Mutating a nanobody against a DUF3168 domain-containing protein

Target, a DUF3168 domain-containing protein: MNPTVPTIAECRAELQETLVWLLGDVYHDSLVDVRAYPPQTIQPASAWIELVGVEAGDNQDLPYGQARATWRVTITARPGMAIADATSMLDRVTQTALGLDVGGITVGEYTAISSDSLAAPLPATRITIRTIITRKAKK

Starting nanobody, numbered sequentially along the chain: QVQLAESGGGLVQPGGSLRLSCSASGGPFLFFPNGWYRQAPGKQRELVASIVSLASVKTNYADSVKGRFTISRDNVEKRVYLEMNNLKPEDTAVYYCNARFGDRDYWGQGTQVTVSS

Predicted structure:
């Protein structure tokens, strides 16, 4: 076991906590609904985390017993915002994430999110985050 | 609010070893680049070692400590360590834990390391 690196579940929980902190700073009020998993119903100004892949531990740049997980975070604007305001908010999210000097973060995948619960697609951006995780299960 | 607390400083003979620890709370630890800095009397604060460990582990060391000091990080326990071996009198200083988030720097209160006979 490598006690210095988390499991997938531990990392997902930490990412959710980190995003609450990050997005609270960007929005200045805590009206962002940050979920550890894709929601069934999209709430206004939502963010959620998806595990997209895991690279096996035979990657040459990882210590024995470790793997790299790739996460996708989707952040939507609030419904009813003018497109310029929504874009400005998403640009602040992108700029804030770009300013993190830790490596393994890719920003700037802008899109729109559609759902039966939405009158119109919501502007959104995606952040890809890569993290080191343990290959071993916790007892 | 982010708080950093150092421990493990003390008096040690030349050639000895110490392990400094820094606990972090109140912030997004996973996204912190971390550093250990030191300041001797009459000198400017200088970087000793730095680490990032989100997607991969990357470390940097000051030339004066390379091969003797090791920085490491426990992402689960939210601690940063500096293992100092083969200590020399010129390593005498107050050692500070640092964390960076965006354009903000966070500092601990410092821990004294004294290398003397």

Every verdict on binding here is computed from structures that are themselves predicted, and nothing is measured.

1. What does P28I do in the nanobody's CDR1 loop, where the proline rests against T18 and W21 of a target helix? The variant scores below the starting design, which remains the current lead. Isoleucine reaches the same residues, but binder F31 loses its contact with target L100. Proline restricts the backbone, so it may help to hold this loop in shape.

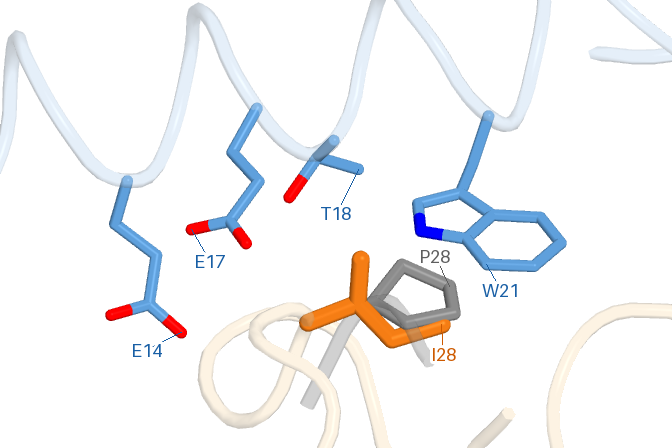
P28I is shown near target E14, E17, T18 and W21, with the old side chain gray, the new one orange and target residues blue. These views use one predicted model apiece and draw its polar contacts as dashes; the text follows the consensus of the predictions, so the two can differ.

2. How does Y106N fare in CDR3, where the tyrosine only grazes target W21? The modelled interaction gets weaker. Asparagine makes no lasting target contact, and CDR1 shifts: the L30 backbone hydrogen-bonds to target E14, while F31 trades target L100 for E14 and T131. The tyrosine may support the binding loops more than its slight contact suggests.

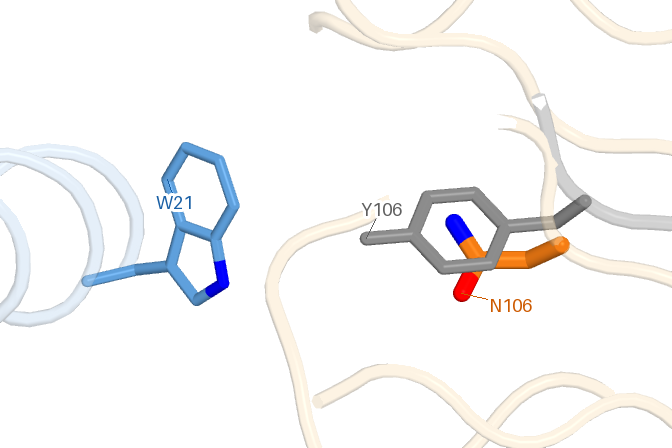
Y106N is shown beside target W21.

3. What follows from F29H/F31Y in CDR1? F29 brushes target E14, while F31 sits among target L15, T18, L100 and I129. The pair is strongly disfavored by the calculation. No reliable binding arrangement emerges, so there are no new contacts to read. Burying a hydroxyl in the largely nonpolar surroundings of F31 could be costly, but either mutation may be responsible.

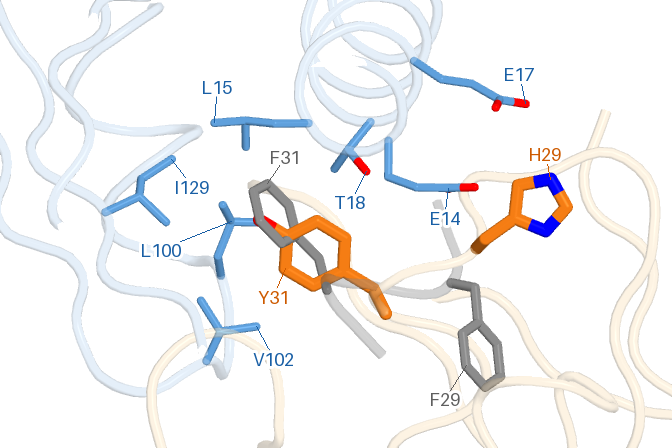
F29H/F31Y is shown with target residues including E14, L15, T18, L100 and I129.

4. What is the effect of F32P/S56G? F32 in CDR1 lightly touches target V102, and S56 in CDR2 skims target D61, R68 and I132. The predicted effect is large and negative, and the nanobody cannot be placed with confidence. Proline constrains a backbone and glycine loosens it, so altered loop shape is a plausible cause at either site.

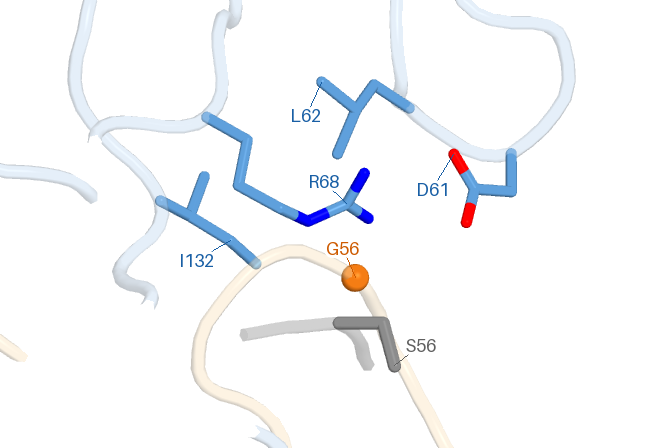
S56G is shown near target D61, L62, R68 and I132, with the variant laid onto the earlier design's pose.

5. And what of S56G/R104L? The same lightly engaged serine changes, now alongside a CDR3 arginine that forms a salt bridge with target D25. This variant scores far below the current lead, and its position on the target is uncertain. Leucine cannot pair with a charge, but S56G also falls under suspicion as the mutation shared with the previous variant. Neither pairing isolates it.

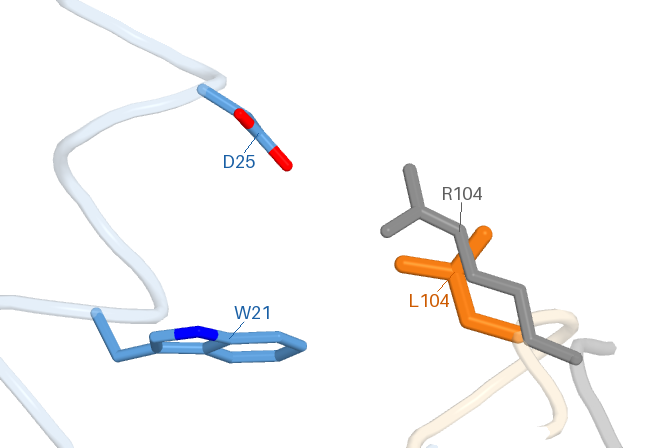
R104L is shown with target W21 and D25.

6. How does V52T/D103L compare? V52 in CDR2 lies against target V102, whereas D103 in CDR3 has no regular partner on the target. The calculation disfavors the pair. Neither new residue holds a contact, binder L54 leaves target V102, and binder F31 exchanges target L100 and I129 for E14 and T131. Threonine's hydroxyl may suit this nonpolar spot poorly, though D103L could contribute.

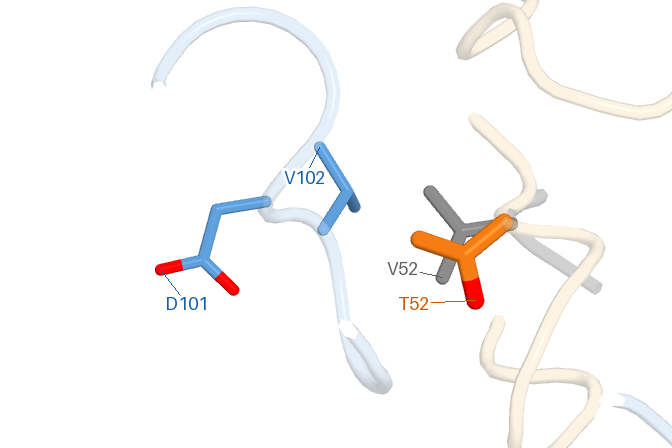
V52T is shown next to target D101 and V102.

7. What happens with R104K, which puts a different positive side chain in place of the arginine paired with target D25? The predicted effect is neutral, and the starting design stays the current lead. Lysine only grazes D25, without the salt bridge. That exact pairing therefore seems dispensable, at least while a positive charge remains nearby.

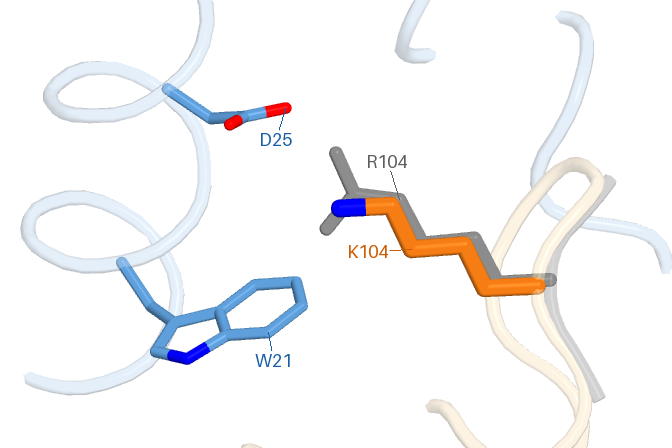
R104K is shown with target W21 and D25.

8. What comes of F32M, at the CDR1 position that brushes target V102? The modelled interaction gets stronger, and this variant becomes the current lead. Methionine has no persistent contact with the target, so the contacts do not explain the gain. An indirect effect on how the loop sits is possible.

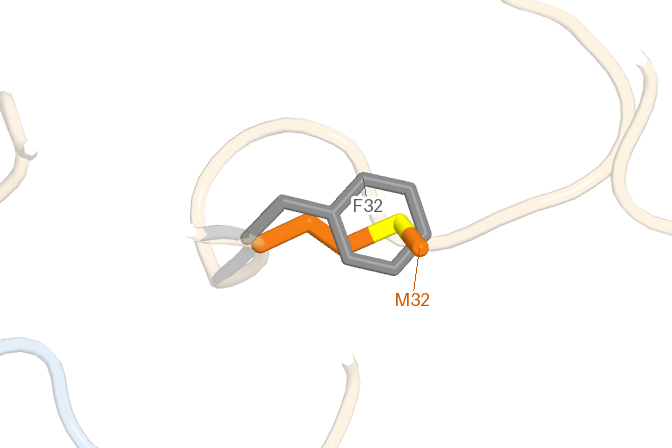
F32M is shown with no target residue close enough to be drawn.

9. How does G26A play out in CDR1, where the glycine just reaches target W21? It scores about level with the current lead and is not kept. Alanine makes no lasting contact, although binder L30 gains target L15 and binder F31 gains target L19 and L22. Extra nonpolar contacts in a model need not add up to stronger predicted binding.

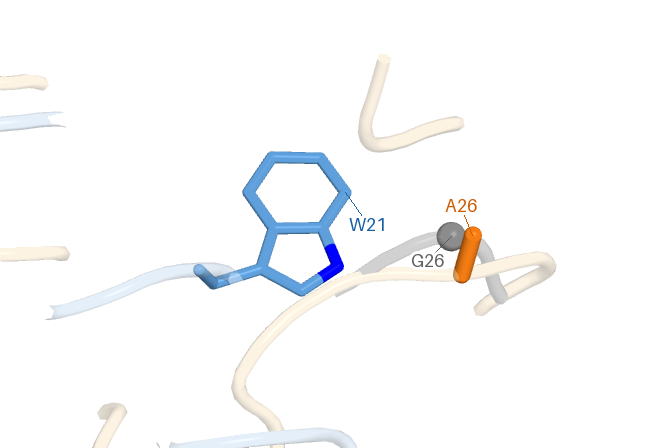
G26A is shown beside target W21.

10. What about V52I, which lengthens the CDR2 side chain lying against target V102? The modelled interaction is essentially unchanged, so valine stays. Isoleucine preserves the contact with V102. Taken with the loss of that contact in the threonine variant, this suggests that nonpolar character matters more here than a small difference in size.

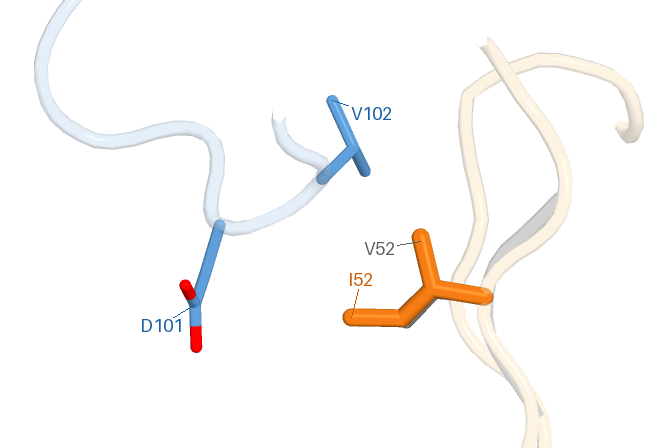
V52I is shown next to target D101 and V102.

11. What does F31W do? In the current lead, this CDR1 phenylalanine nestles among target L15, T18, I105 and I129. The predicted effect is negative. Tryptophan retains those neighbors, adds target L100 and hydrogen-bonds to T18, while binder R100 gains a salt bridge with target D101. These additions do not explain the decline; the larger, partly polar ring may fit only with some strain.

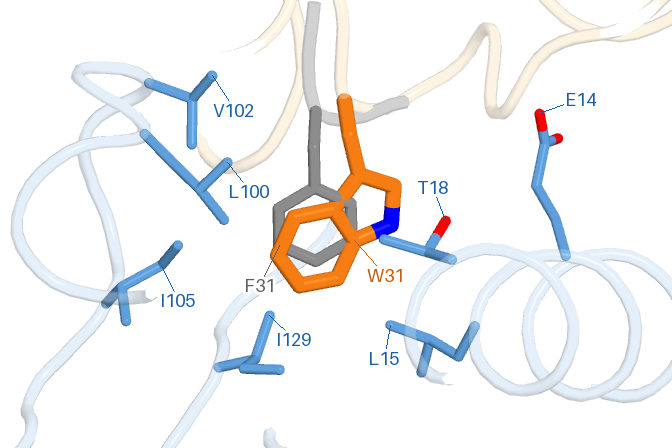
F31W is shown among target residues including L15, T18, L100, I105 and I129.

12. Where does L54Y/G102E land? L54 in CDR2 contacts target V102, I105 and T131 and shares a backbone hydrogen bond with I132, while G102 in CDR3 skims target G99 and L100. The variant falls far below the current lead, with no dependable model of the complex. Tyrosine may be too bulky beside the target strands, or glutamate may bring size and charge where neither fits.

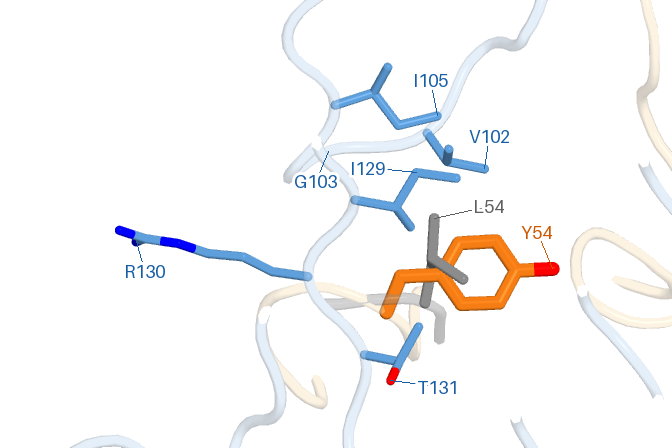
L54Y is shown with target residues including V102, I105 and T131.

13. What results from L30Y/F101Y? L30 in CDR1 leans on target E14, and F101 in CDR3 meets target W21, L22 and L100. The pair is favored by the calculation and joins F32M in the current lead. Y30 spans target C11, E14 and L15, while Y101 keeps W21 and L100, gives up L22 and hydrogen-bonds to target D25. Binder F31 trades target L15 for L19 and L22. Both the wider coverage of the helix and the new hydrogen bond could help, but their shares cannot be separated.

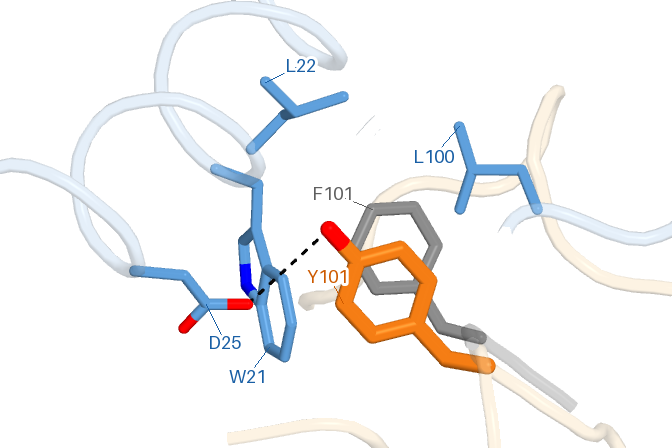
F101Y is shown with target W21, L22, D25 and L100.

14. How does P28L behave in this background, where the proline still rests on target T18 and W21? The modelled interaction gets much weaker. Leucine touches the same residues, but other binder side chains rearrange: Y30 swaps target L15 for P6, F31 returns from target L19 and L22 to L15, and Y101 picks up L22. As with P28I, the likely loss is proline's control of loop shape.

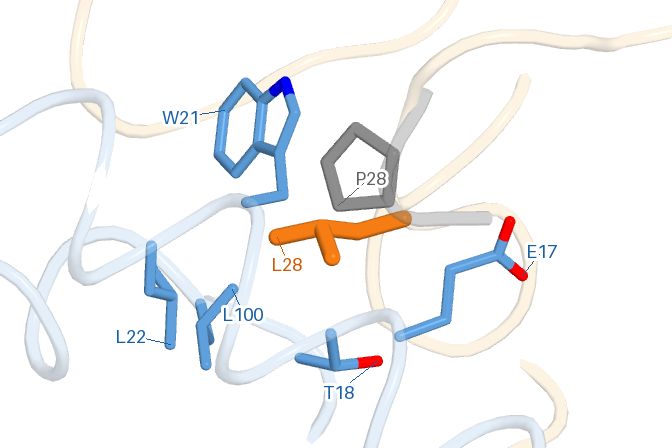
P28L is shown near target E17, T18, W21, L22 and L100.

15. What is the outcome of M32F/P33I, which restores one CDR1 residue and replaces its neighbor? M32 now grazes target V102, and P33 sits against it. The predicted effect is positive, making this the current lead. F32 brushes V102, and I33 lightly touches target L100, D101 and V102, while binder F31 loses target L19 and binder L54 loses V102. The contacts offer no clear explanation. Removing this proline may let the loop settle differently, which could also alter the preference at position 32.

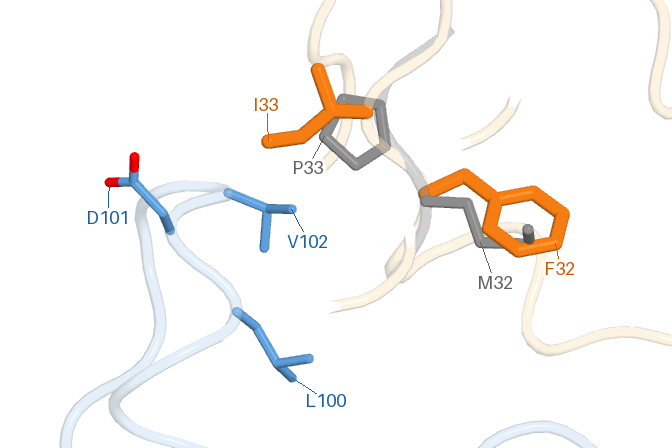
M32F/P33I is shown with target L100, D101 and V102.

16. What does Y30L/S56E change? Binder Y30 covers target C11, E14 and L15, and S56 lies just within reach of target R68 and I132. The calculation has no clear preference, so the current lead stands. Leucine keeps E14 and L15, and glutamate stays peripheral, with no salt bridge to R68. Binder I33 and L54 gain target V102 and I129, respectively. Tyrosine at position 30 appears nonessential, unless the two mutations offset each other.

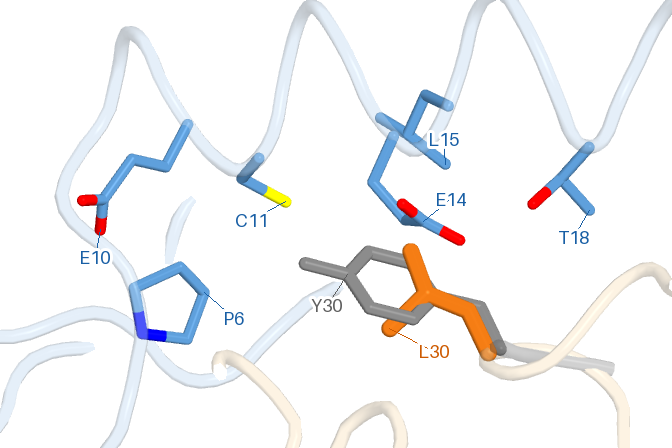
Y30L is shown with target residues including C11, E14 and L15.

17. How does P28F/A55D turn out? Binder P28 contacts target T18 and W21, while A55 in CDR2 lies against target R130 and hydrogen-bonds through its backbone to target R68 and the R130 backbone. The variant is heavily disfavored. F28 keeps the proline's partners, and D55 retains the R68 bond and R130 contact while adding a bond to the backbone of target G104. However, the backbone bond to R130 disappears, as do the one between binder N75 and target T4 and the contact of binder L54 with target T131. Losing P28 may again distort CDR1, and aspartate may disturb the strand pairing.

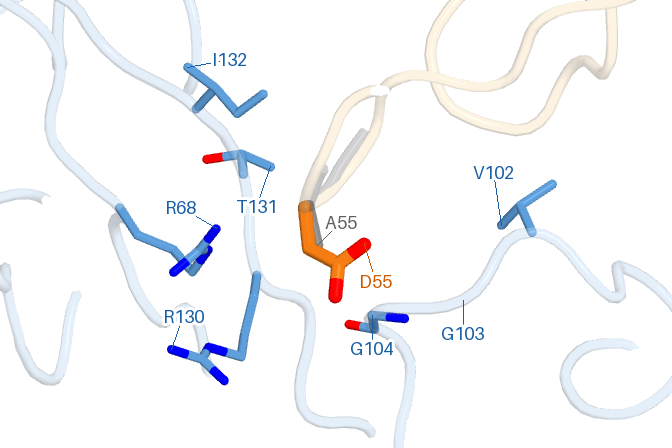
A55D is shown with target residues including R68, G104, R130 and T131.

18. What happens under Y30D/F32Y in CDR1? Y30 lies across target C11, E14 and L15, and F32 makes glancing contact with target V102. The predicted effect is strongly negative, and no trustworthy placement of the nanobody results. Aspartate removes nonpolar surface and would put a negative charge near target E14, a plausible source of repulsion, although F32Y may share the blame.

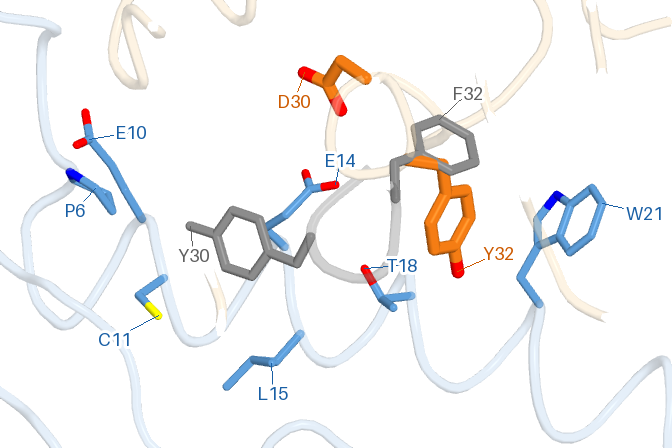
Y30D/F32Y is shown near target residues including E10, C11, E14 and L15, with the variant laid onto the earlier design's pose.

The best design overall is variant 15, which carries L30Y/P33I/F101Y, with position 32 back to phenylalanine. It scores far above the starting nanobody, and its interface is predicted with confidence.

Final sequence: QVQLAESGGGLVQPGGSLRLSCSASGGPFYFFINGWYRQAPGKQRELVASIVSLASVKTNYADSVKGRFTISRDNVEKRVYLEMNNLKPEDTAVYYCNARYGDRDYWGQGTQVTVSS

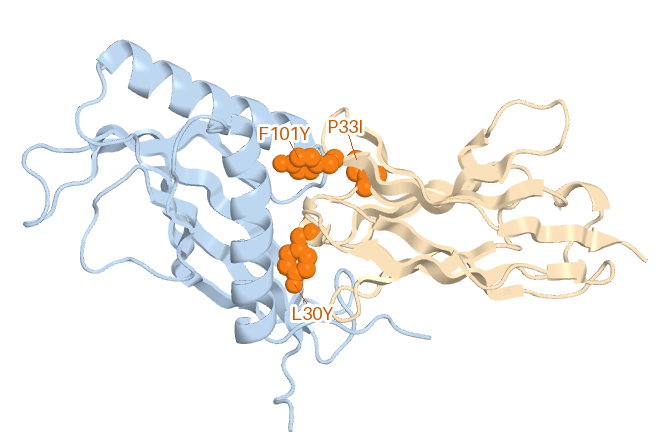
The whole final complex is shown with the target pale blue, the binder pale orange and the side chains of L30Y/P33I/F101Y as orange spheres.

What, then, does this target want from a binder? The predictions favor a CDR1 that fits along the target helix and the nonpolar surface beside it. That means proline at binder position 28, against target T18 and W21, and phenylalanine at 31, among target T18, L22, L100, I105 and I129. Position 30 suits tyrosine or leucine over target E14 and L15. Isoleucine at 33 and tyrosine at 101 each belong to a favored pair, though neither is tested alone. In the final model, Y101 keeps only its contact with target L100.

In CDR2, the favored designs keep L54 and A55, whose backbones pair with target I132 and R130, and position 52 accepts valine or isoleucine. A positive side chain at 104 in CDR3 faces target D25. The framework also takes part, although no variant probes it: binder D74, N75 and V76 hold the target stretch from T4 to P6, and binder K78 forms salt bridges with target E14 and E17.

The predictions argue against replacing binder P28, enlarging F31 or changing Y106 to asparagine. With less certainty, because the evidence comes from paired mutations, they also discourage threonine at 52, tyrosine at 54, glycine at 56 and acidic residues at 30, 55 or 102. Overall, they appear to reward loop shape and a comfortable nonpolar fit more than added contacts.